An arginine on one of the target's strands stood out at this site, with a cluster of the binder's acidic side chains gathered around it. The target was [ribosomal protein bS18]-alanine N-acetyltransferase from Commensalibacter, and the binder was a 126-residue nanobody. Every structure and binding outcome here was computed, not measured.

Target sequence: MAIEFLSHIGEELAVELSLIHMAAFPEKQGWKGKDIHELLEISFHHLVVDYDASNQVNGFLLYSLILDEAEILTFCVDPVKQHQGVGTTLLNVFFTKMREKQVKIVLLDVAENNLAAVNLYYRLGFSLNGRRSNYYENKIDALLMSLSL

Starting nanobody: AVQLQASGGGFVQPGGSLRLSCAASGFTSSYAVAGWFRQAPGKEREFVSAIILEADITYYADSVKGRFTISRDNSKNTVYLQMNSLRAEDTATYYCARRKWIRLRYLGDEEDYDVWGQGTQVTVSS

The predicted pose of the binder on its target:
Amino acid sequence: MAIEFLSHIGEELAVELSLIHMAAFPEKQGWKGKDIHELLEISFHHLVVDYDASNQVNGFLLYSLILDEAEILTFCVDPVKQHQGVGTTLLNVFFTKMREKQVKIVLLDVAENNLAAVNLYYRLGFSLNGRRSNYYENKIDALLMSLSL
Amino acid sequence: AVQLQASGGGFVQPGGSLRLSCAASGFTSSYAVAGWFRQAPGKEREFVSAIILEADITYYADSVKGRFTISRDNSKNTVYLQMNSLRAEDTATYYCARRKWIRLRYLGDEEDYDVWGQGTQVTVSS
Repeated sequence: MAIEFLSHIGEELAVELSLIHMAAFPEKQGWKGKDIHELLEISFHHLVVDYDASNQVNGFLLYSLILDEAEILTFCVDPVKQHQGVGTTLLNVFFTKMREKQVKIVLLDVAENNLAAVNLYYRLGFSLNGRRSNYYENKIDALLMSLSL
Repeated sequence: AVQLQASGGGFVQPGGSLRLSCAASGFTSSYAVAGWFRQAPGKEREFVSAIILEADITYYADSVKGRFTISRDNSKNTVYLQMNSLRAEDTATYYCARRKWIRLRYLGDEEDYDVWGQGTQVTVSS
């Protein structure tokens, strides 16, 4: 198992990430490989990927880093590999890297009904800072959370 | 506290130019982003432009891209909106605002802006 920080990816990896994203999120919230590829063309967008022993993706985290602020844009683990500590390991490696870069705050949004992710973020020390009504699918609120580093 | 004062509005013919200014007073160092919004009569307030002050990264609404330029002075206490090639649909009250966090996903959402200036009127008419 290997965790890698990337700033650019090929279309083949972008498609692989898309398949995991579409499997992990509700049908209307999944991201296409082209969109992931284009997001990573932006100079302050970055990627953390966890690979298994066969070089297949277990999960990934896409984030922005500007000055001393980081924002998790999306974070997911292959549903088949959930409950094996992949998500927690990815996040802890990410936080360690952000502390090394002297990041002061990590920001994210999460669907209010994604109870597993919400509970995980609270356990990791995130605090609720706001709410965006009907953000997902025009029906589901987004919880705006932050973690001071 | 931080206070914002917007100025530079006025009457202008279509195709003309105006430069808006937003001067900040007080403790500005905790506000990472400055933005411009506008509200036309009978419409919702809408995003125009934002700048991440320490990084000089700029954002524009599609309706103004290529015509408007956001900038700031060296102190970052004054933010400008240069408006060129003005059109009748640019007629609005223009508001400047500042926010603490960069949070790129919501740069256009007025709810994330903590401090607001009073508006300055821009009228584009023949």

Numbering is sequential along each chain, not by an antibody scheme. That arginine, target R132, formed salt bridges with binder D109, E111 and D112 in CDR3. Binder residues 101–106 lay across the neighbouring strands, while CDR2 touched target F44, I66 and L67.

## Round 1

R103→G and R105→L changed two binder arginines: R103 had rested on target L107 and L144, while R105 had salt-bridged target D109 and hydrogen-bonded to the L73 backbone. The pair yielded a binder predicted to grip less firmly than the parent sequence. No reliable pose emerged, though losing both packing and a charge pair was a plausible cause.

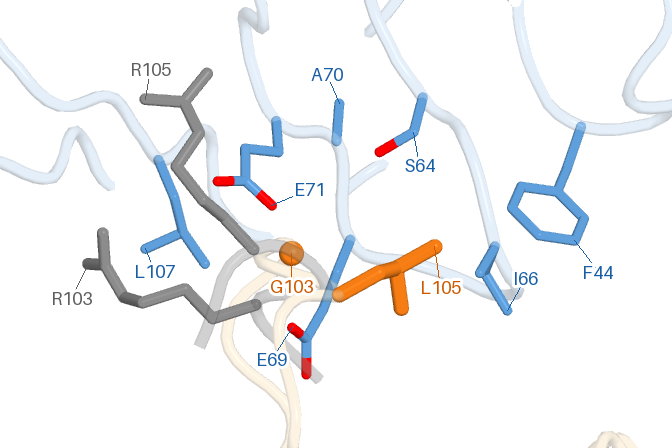
R103→G and R105→L overlaid on the parent's pose, with old side chains gray, new ones orange and target residues, including E69, E71 and L107, blue. The close-ups each come from a single predicted structure, whose polar contacts are dashed; the discussion ignores those that don't recur across predictions.

## Round 2

Next came I102→H and Y106→W. I102 had touched target I66 and E69, and Y106 had sat among target R132, Y135 and L144, hydrogen-bonded to target D109. With both mutations, binding was expected to be poorer. The variant could not be placed confidently, so the cause stayed unclear.

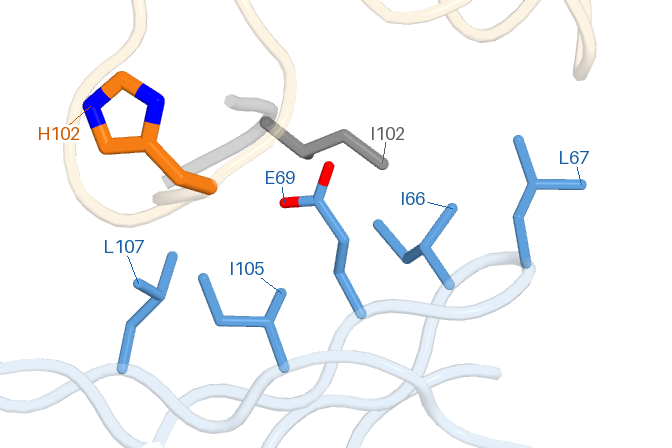
I102→H overlaid on the parent's pose near target I66, L67 and E69.

## Round 3

R99→K changed a residue without steady target contact, and I102→T replaced the isoleucine beside target I66 and E69. The variant's predicted binding paralleled the parent sequence, which was kept. T102 left I66 but retained the backbone hydrogen bond to E69 and added another, perhaps in compensation. Binder E111 also lost its bridge to target R132.

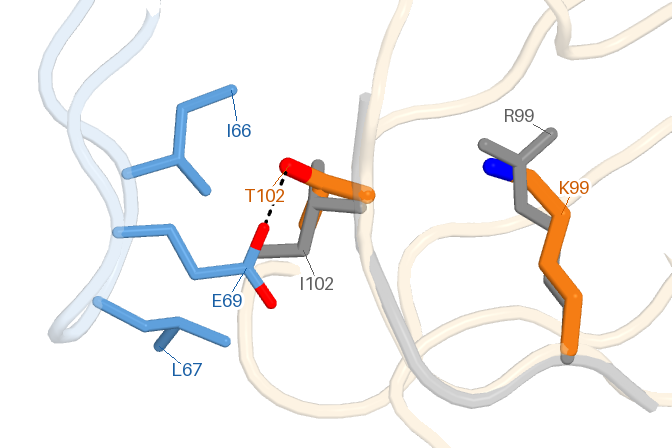
I102→T and R99→K with target I66, L67 and E69.

## Round 4

I57→V shortened a CDR2 residue touching target F44 and I66, and R103→K replaced the arginine on target L107 and L144. The resulting binder was predicted to hold less firmly than the parent sequence. Both conservative swaps may have reduced packing, but there was no dependable pose to check.

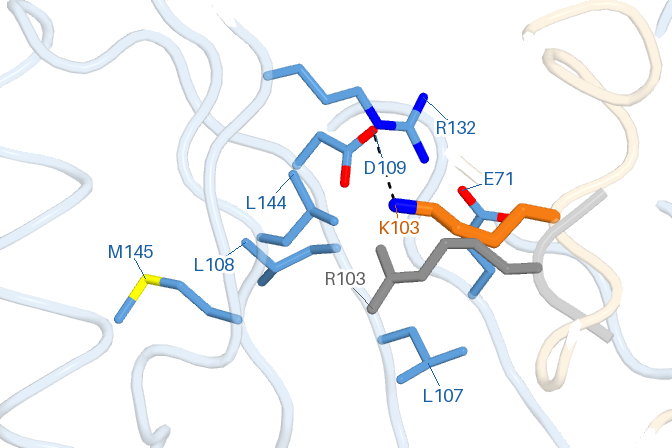
R103→K near target E71, L107 and L144.

## Round 5

I102→F altered the contact with target I66 and E69, while Y106→K removed the ring lying against target D109, R132, Y135 and L144. Binding was likely to be comparable, and the parent sequence stayed. F102 additionally reached target L67, and K106 salt-bridged target D109 and hydrogen-bonded to Y135. These gains may have offset the lost tyrosine packing.

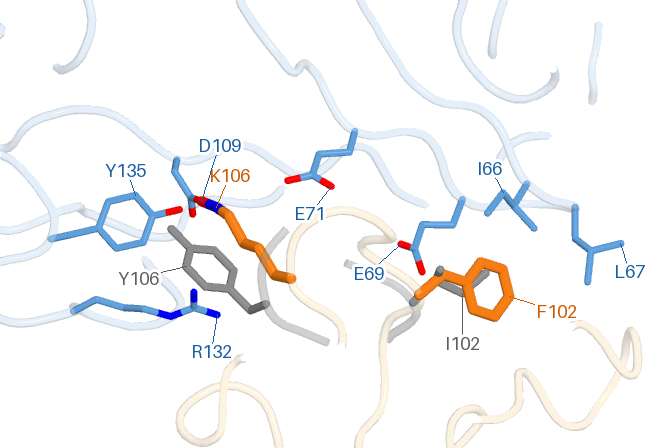
Y106→K and I102→F with target I66, L67, D109 and Y135.

## Round 6

I102→Y enlarged the residue beside target I66 and E69, and R103→A trimmed the one on target L107 and L144. The variant's computed binding fell short of the parent sequence. Its placement was uncertain, but alanine was probably too short to cover those leucines.

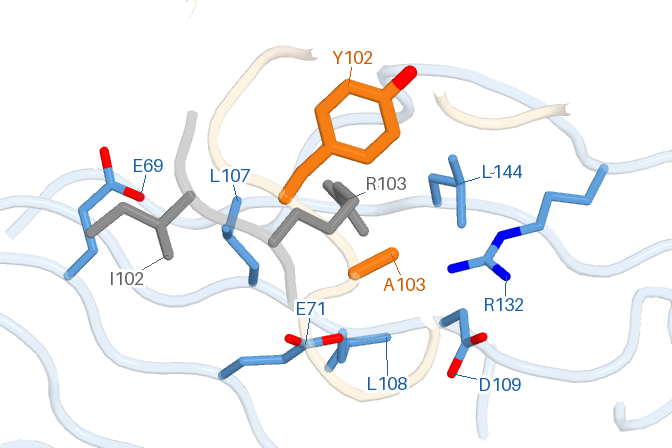
R103→A and I102→Y near target E69, L107 and L144.

## Round 7

R103→F and R105→K replaced the arginine on target L107 and L144 and the one bonded to target D109 and L73. They yielded a binder predicted to grip far more firmly, and it became the parent sequence.

F103 packed against target E71, L107, L108 and L144. K105 kept the salt bridge to target D109, lost the L73 bond, and gained packing and a hydrogen bond with target Y135. An uncharged ring probably suited the leucine-rich patch better than arginine, although neither mutation was tested alone.

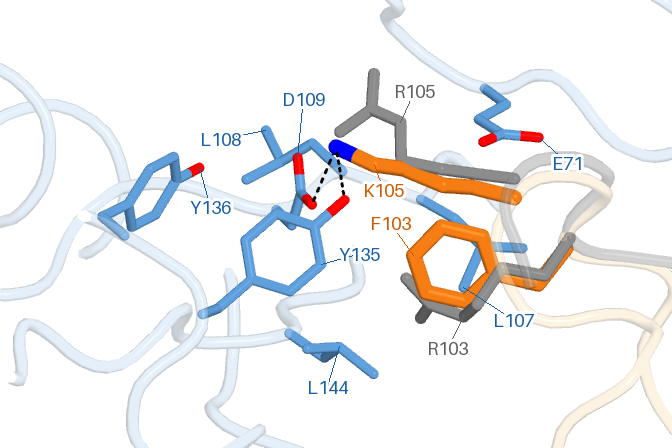
R103→F and R105→K with target E71, L107, L108, D109, Y135 and L144.

## Round 8

Y59→V changed a residue that only grazed target F44, and W101→K replaced a ring now resting on target E69 and I105. With these mutations, binding was expected to be comparable, and neither was kept. V59 made no steady contact and K101 merely brushed the surface, suggesting that the tryptophan was dispensable here. Binder F103 gained a backbone hydrogen bond to target E69.

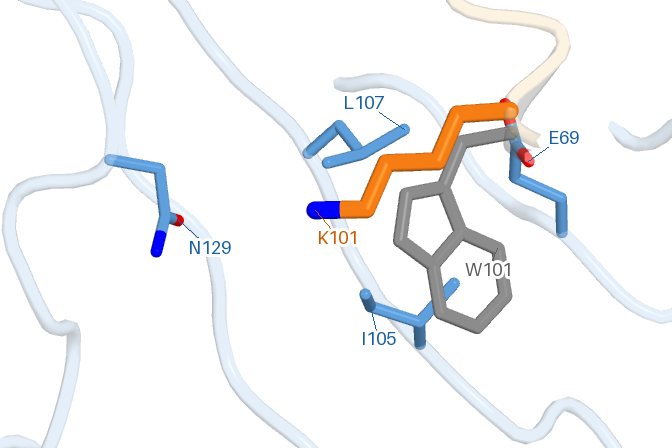
W101→K near target E69, I105, L107 and N129.

## Round 9

R99→K and G108→L changed two CDR3 residues that had no lasting contact with the target. The variant's predicted binding far outperformed the parent sequence, and both mutations were carried forward.

Neither new side chain touched the target steadily. Binder W101 gained packing on target L107, as did binder D109 on target R132, while several CDR2 contacts disappeared. These shifts did not readily explain the gain. Replacing a flexible glycine might have steadied the loop, but G108→L was never tried alone.

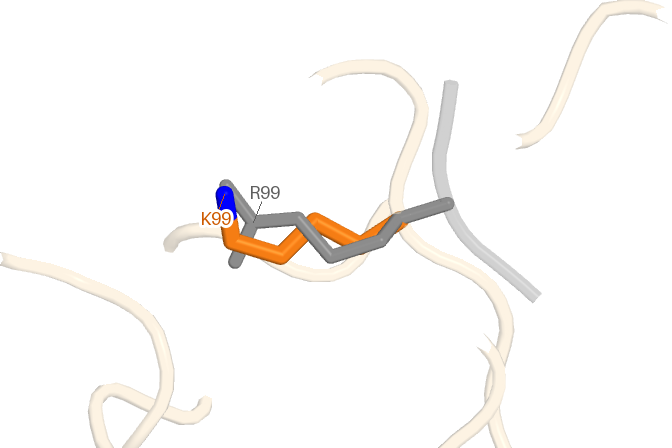
R99→K, with no target residue close enough to draw.

## Round 10

W101→S and I102→S replaced neighbours that together covered target I66, E69, I105 and L107. This yielded a binder predicted to grip far less firmly than the parent sequence. No trustworthy pose was found, but two small polar side chains presumably gave up too much hydrophobic contact at once.

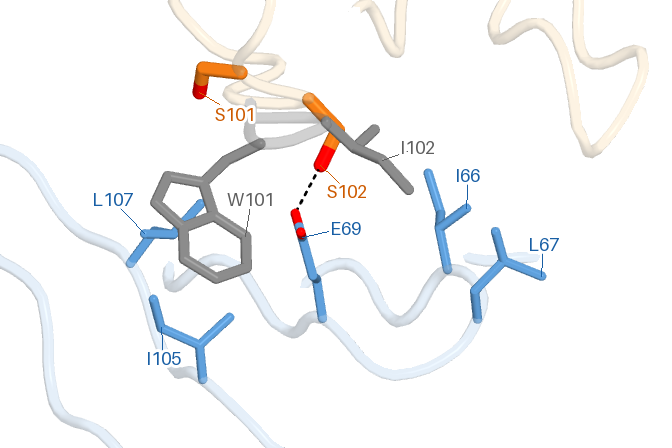
I102→S and W101→S near target I66, E69, I105 and L107.

## Round 11

W101→V removed the ring on target E69, I105 and L107, and K105→V removed the lysine engaging target D109 and Y135. With both made, binding was likely to be far poorer. V101 scarcely reached the target. V105 kept a backbone hydrogen bond to target E71 but lost D109 and Y135, making the missing salt bridge a reasonable suspect.

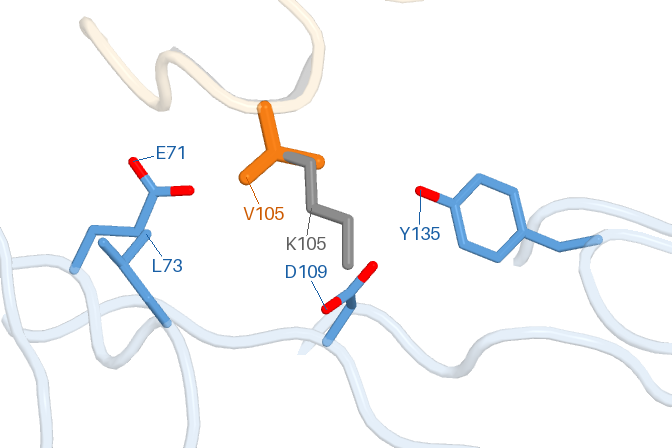
K105→V with target E71, L73, D109 and Y135.

## Round 12

F103→R and K105→R restored the starting arginines, replacing the ring on the target's leucine patch and the lysine at target D109 and Y135. The variant's modelled binding underperformed the parent sequence. R105 salt-bridged target E71 and D109, but R103 lost target L108 and L144 and sat near target R132. Reduced packing and repulsion between positive charges probably outweighed the extra bridge.

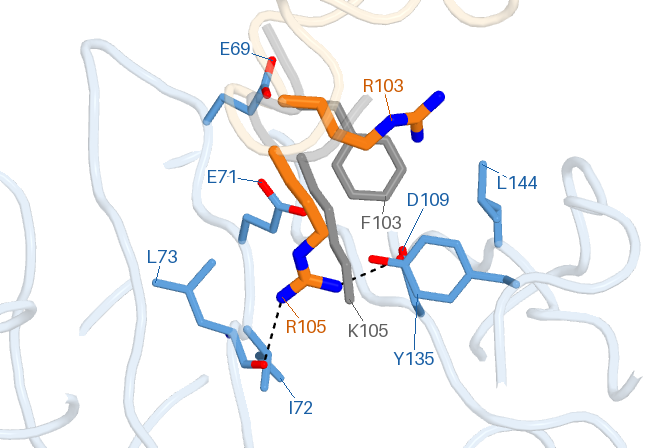
F103→R and K105→R with target E69, E71, L73, D109 and L144.

## Round 13

K105→W and E111→L replaced the binder residues salt-bridged to target D109 and R132, respectively. The resulting binder was predicted to hold far less firmly than the parent sequence. W105 hydrogen-bonded to target Y135 and L111 still leaned on R132, but both bridges were gone. Neutral contacts apparently could not substitute for the charge pairs.

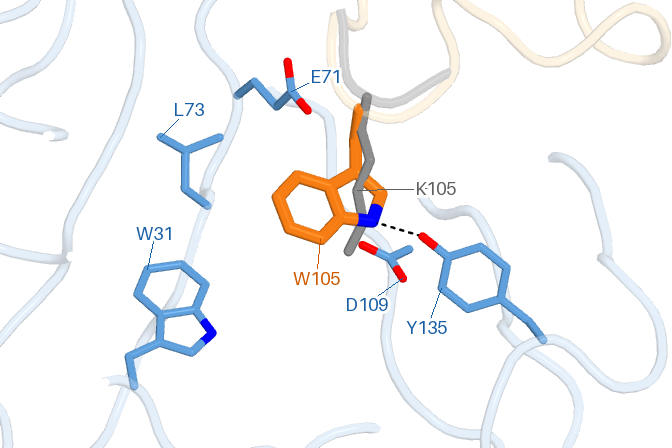
K105→W among target W31, E71, D109 and Y135.

## Round 14

W101→R replaced the ring on target E69, I105 and L107, and D112→W replaced an acidic partner of target R132. With these mutations, binding was expected to be far poorer. R101 salt-bridged target E69 and W112 lay against target L144, which seemingly did not repay the lost ring packing and R132 bridge.

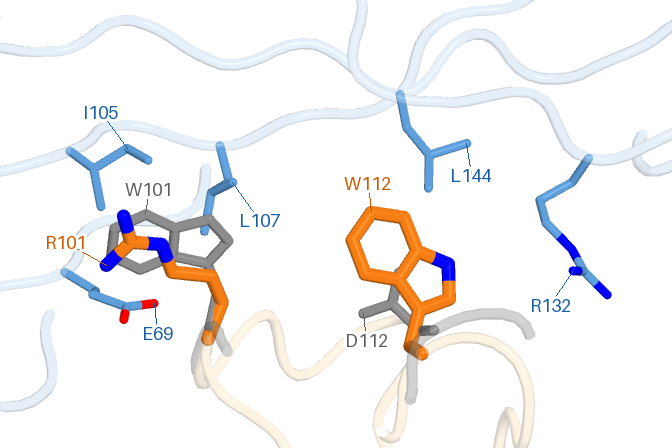
W101→R and D112→W with target E69, I105, L107, R132 and L144.

## Round 15

W101→F shrank the ring on target E69, I105 and L107, and F103→R removed the one on target E71 and the leucine patch. The variant's predicted binding trailed the parent sequence. F101 kept I105 and L107, but R103 again approached target R132, and binder L104 and K105 lost their backbone hydrogen bonds to target E71. The resemblance to round 12 pointed toward position 103 without proving it.

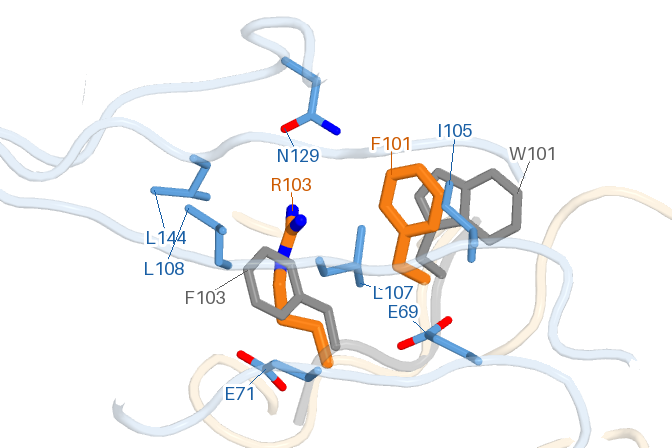
F103→R and W101→F with target E69, E71, I105, L107 and L144.

## What the target wanted

The best design came from round 9 and carried R99→K, R103→F, R105→K and G108→L. It was predicted to bind far better than the start, with moderate confidence in the modelled interface.

Final sequence: AVQLQASGGGFVQPGGSLRLSCAASGFTSSYAVAGWFRQAPGKEREFVSAIILEADITYYADSVKGRFTISRDNSKNTVYLQMNSLRAEDTATYYCARKKWIFLKYLLDEEDYDVWGQGTQVTVSS

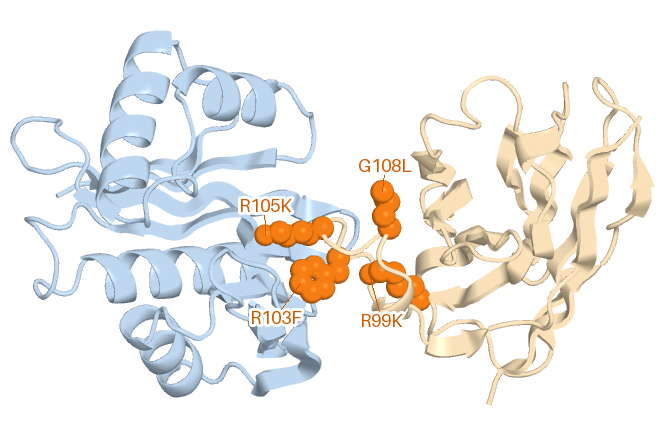
The final complex, with the target pale blue, the binder pale orange and side chains that differ from the start as orange spheres.

The predictions favored an interface carried by CDR3, with backbone hydrogen bonds from binder positions 102, 104 and 105 to target E69 and E71. They preferred phenylalanine at 103 over the target's leucine patch, paired with lysine at 105 facing target D109 and Y135. The best design also kept binder L104 against target F44 and I66, and acids at binder 109, 111 and 112 around target R132. Binder K99 and L108 were favored together despite making no steady contact.

Binder positions 101, 102 and 106 were more forgiving in some combinations, accepting lysine at 101 or 106 and threonine or phenylalanine at 102. Since every mutation came with a partner, the cautions remained inferences: the predictions argued against small or positive residues at 103, uncharged residues at 105, serines at both 101 and 102, and hydrophobic replacements for the acids facing target R132.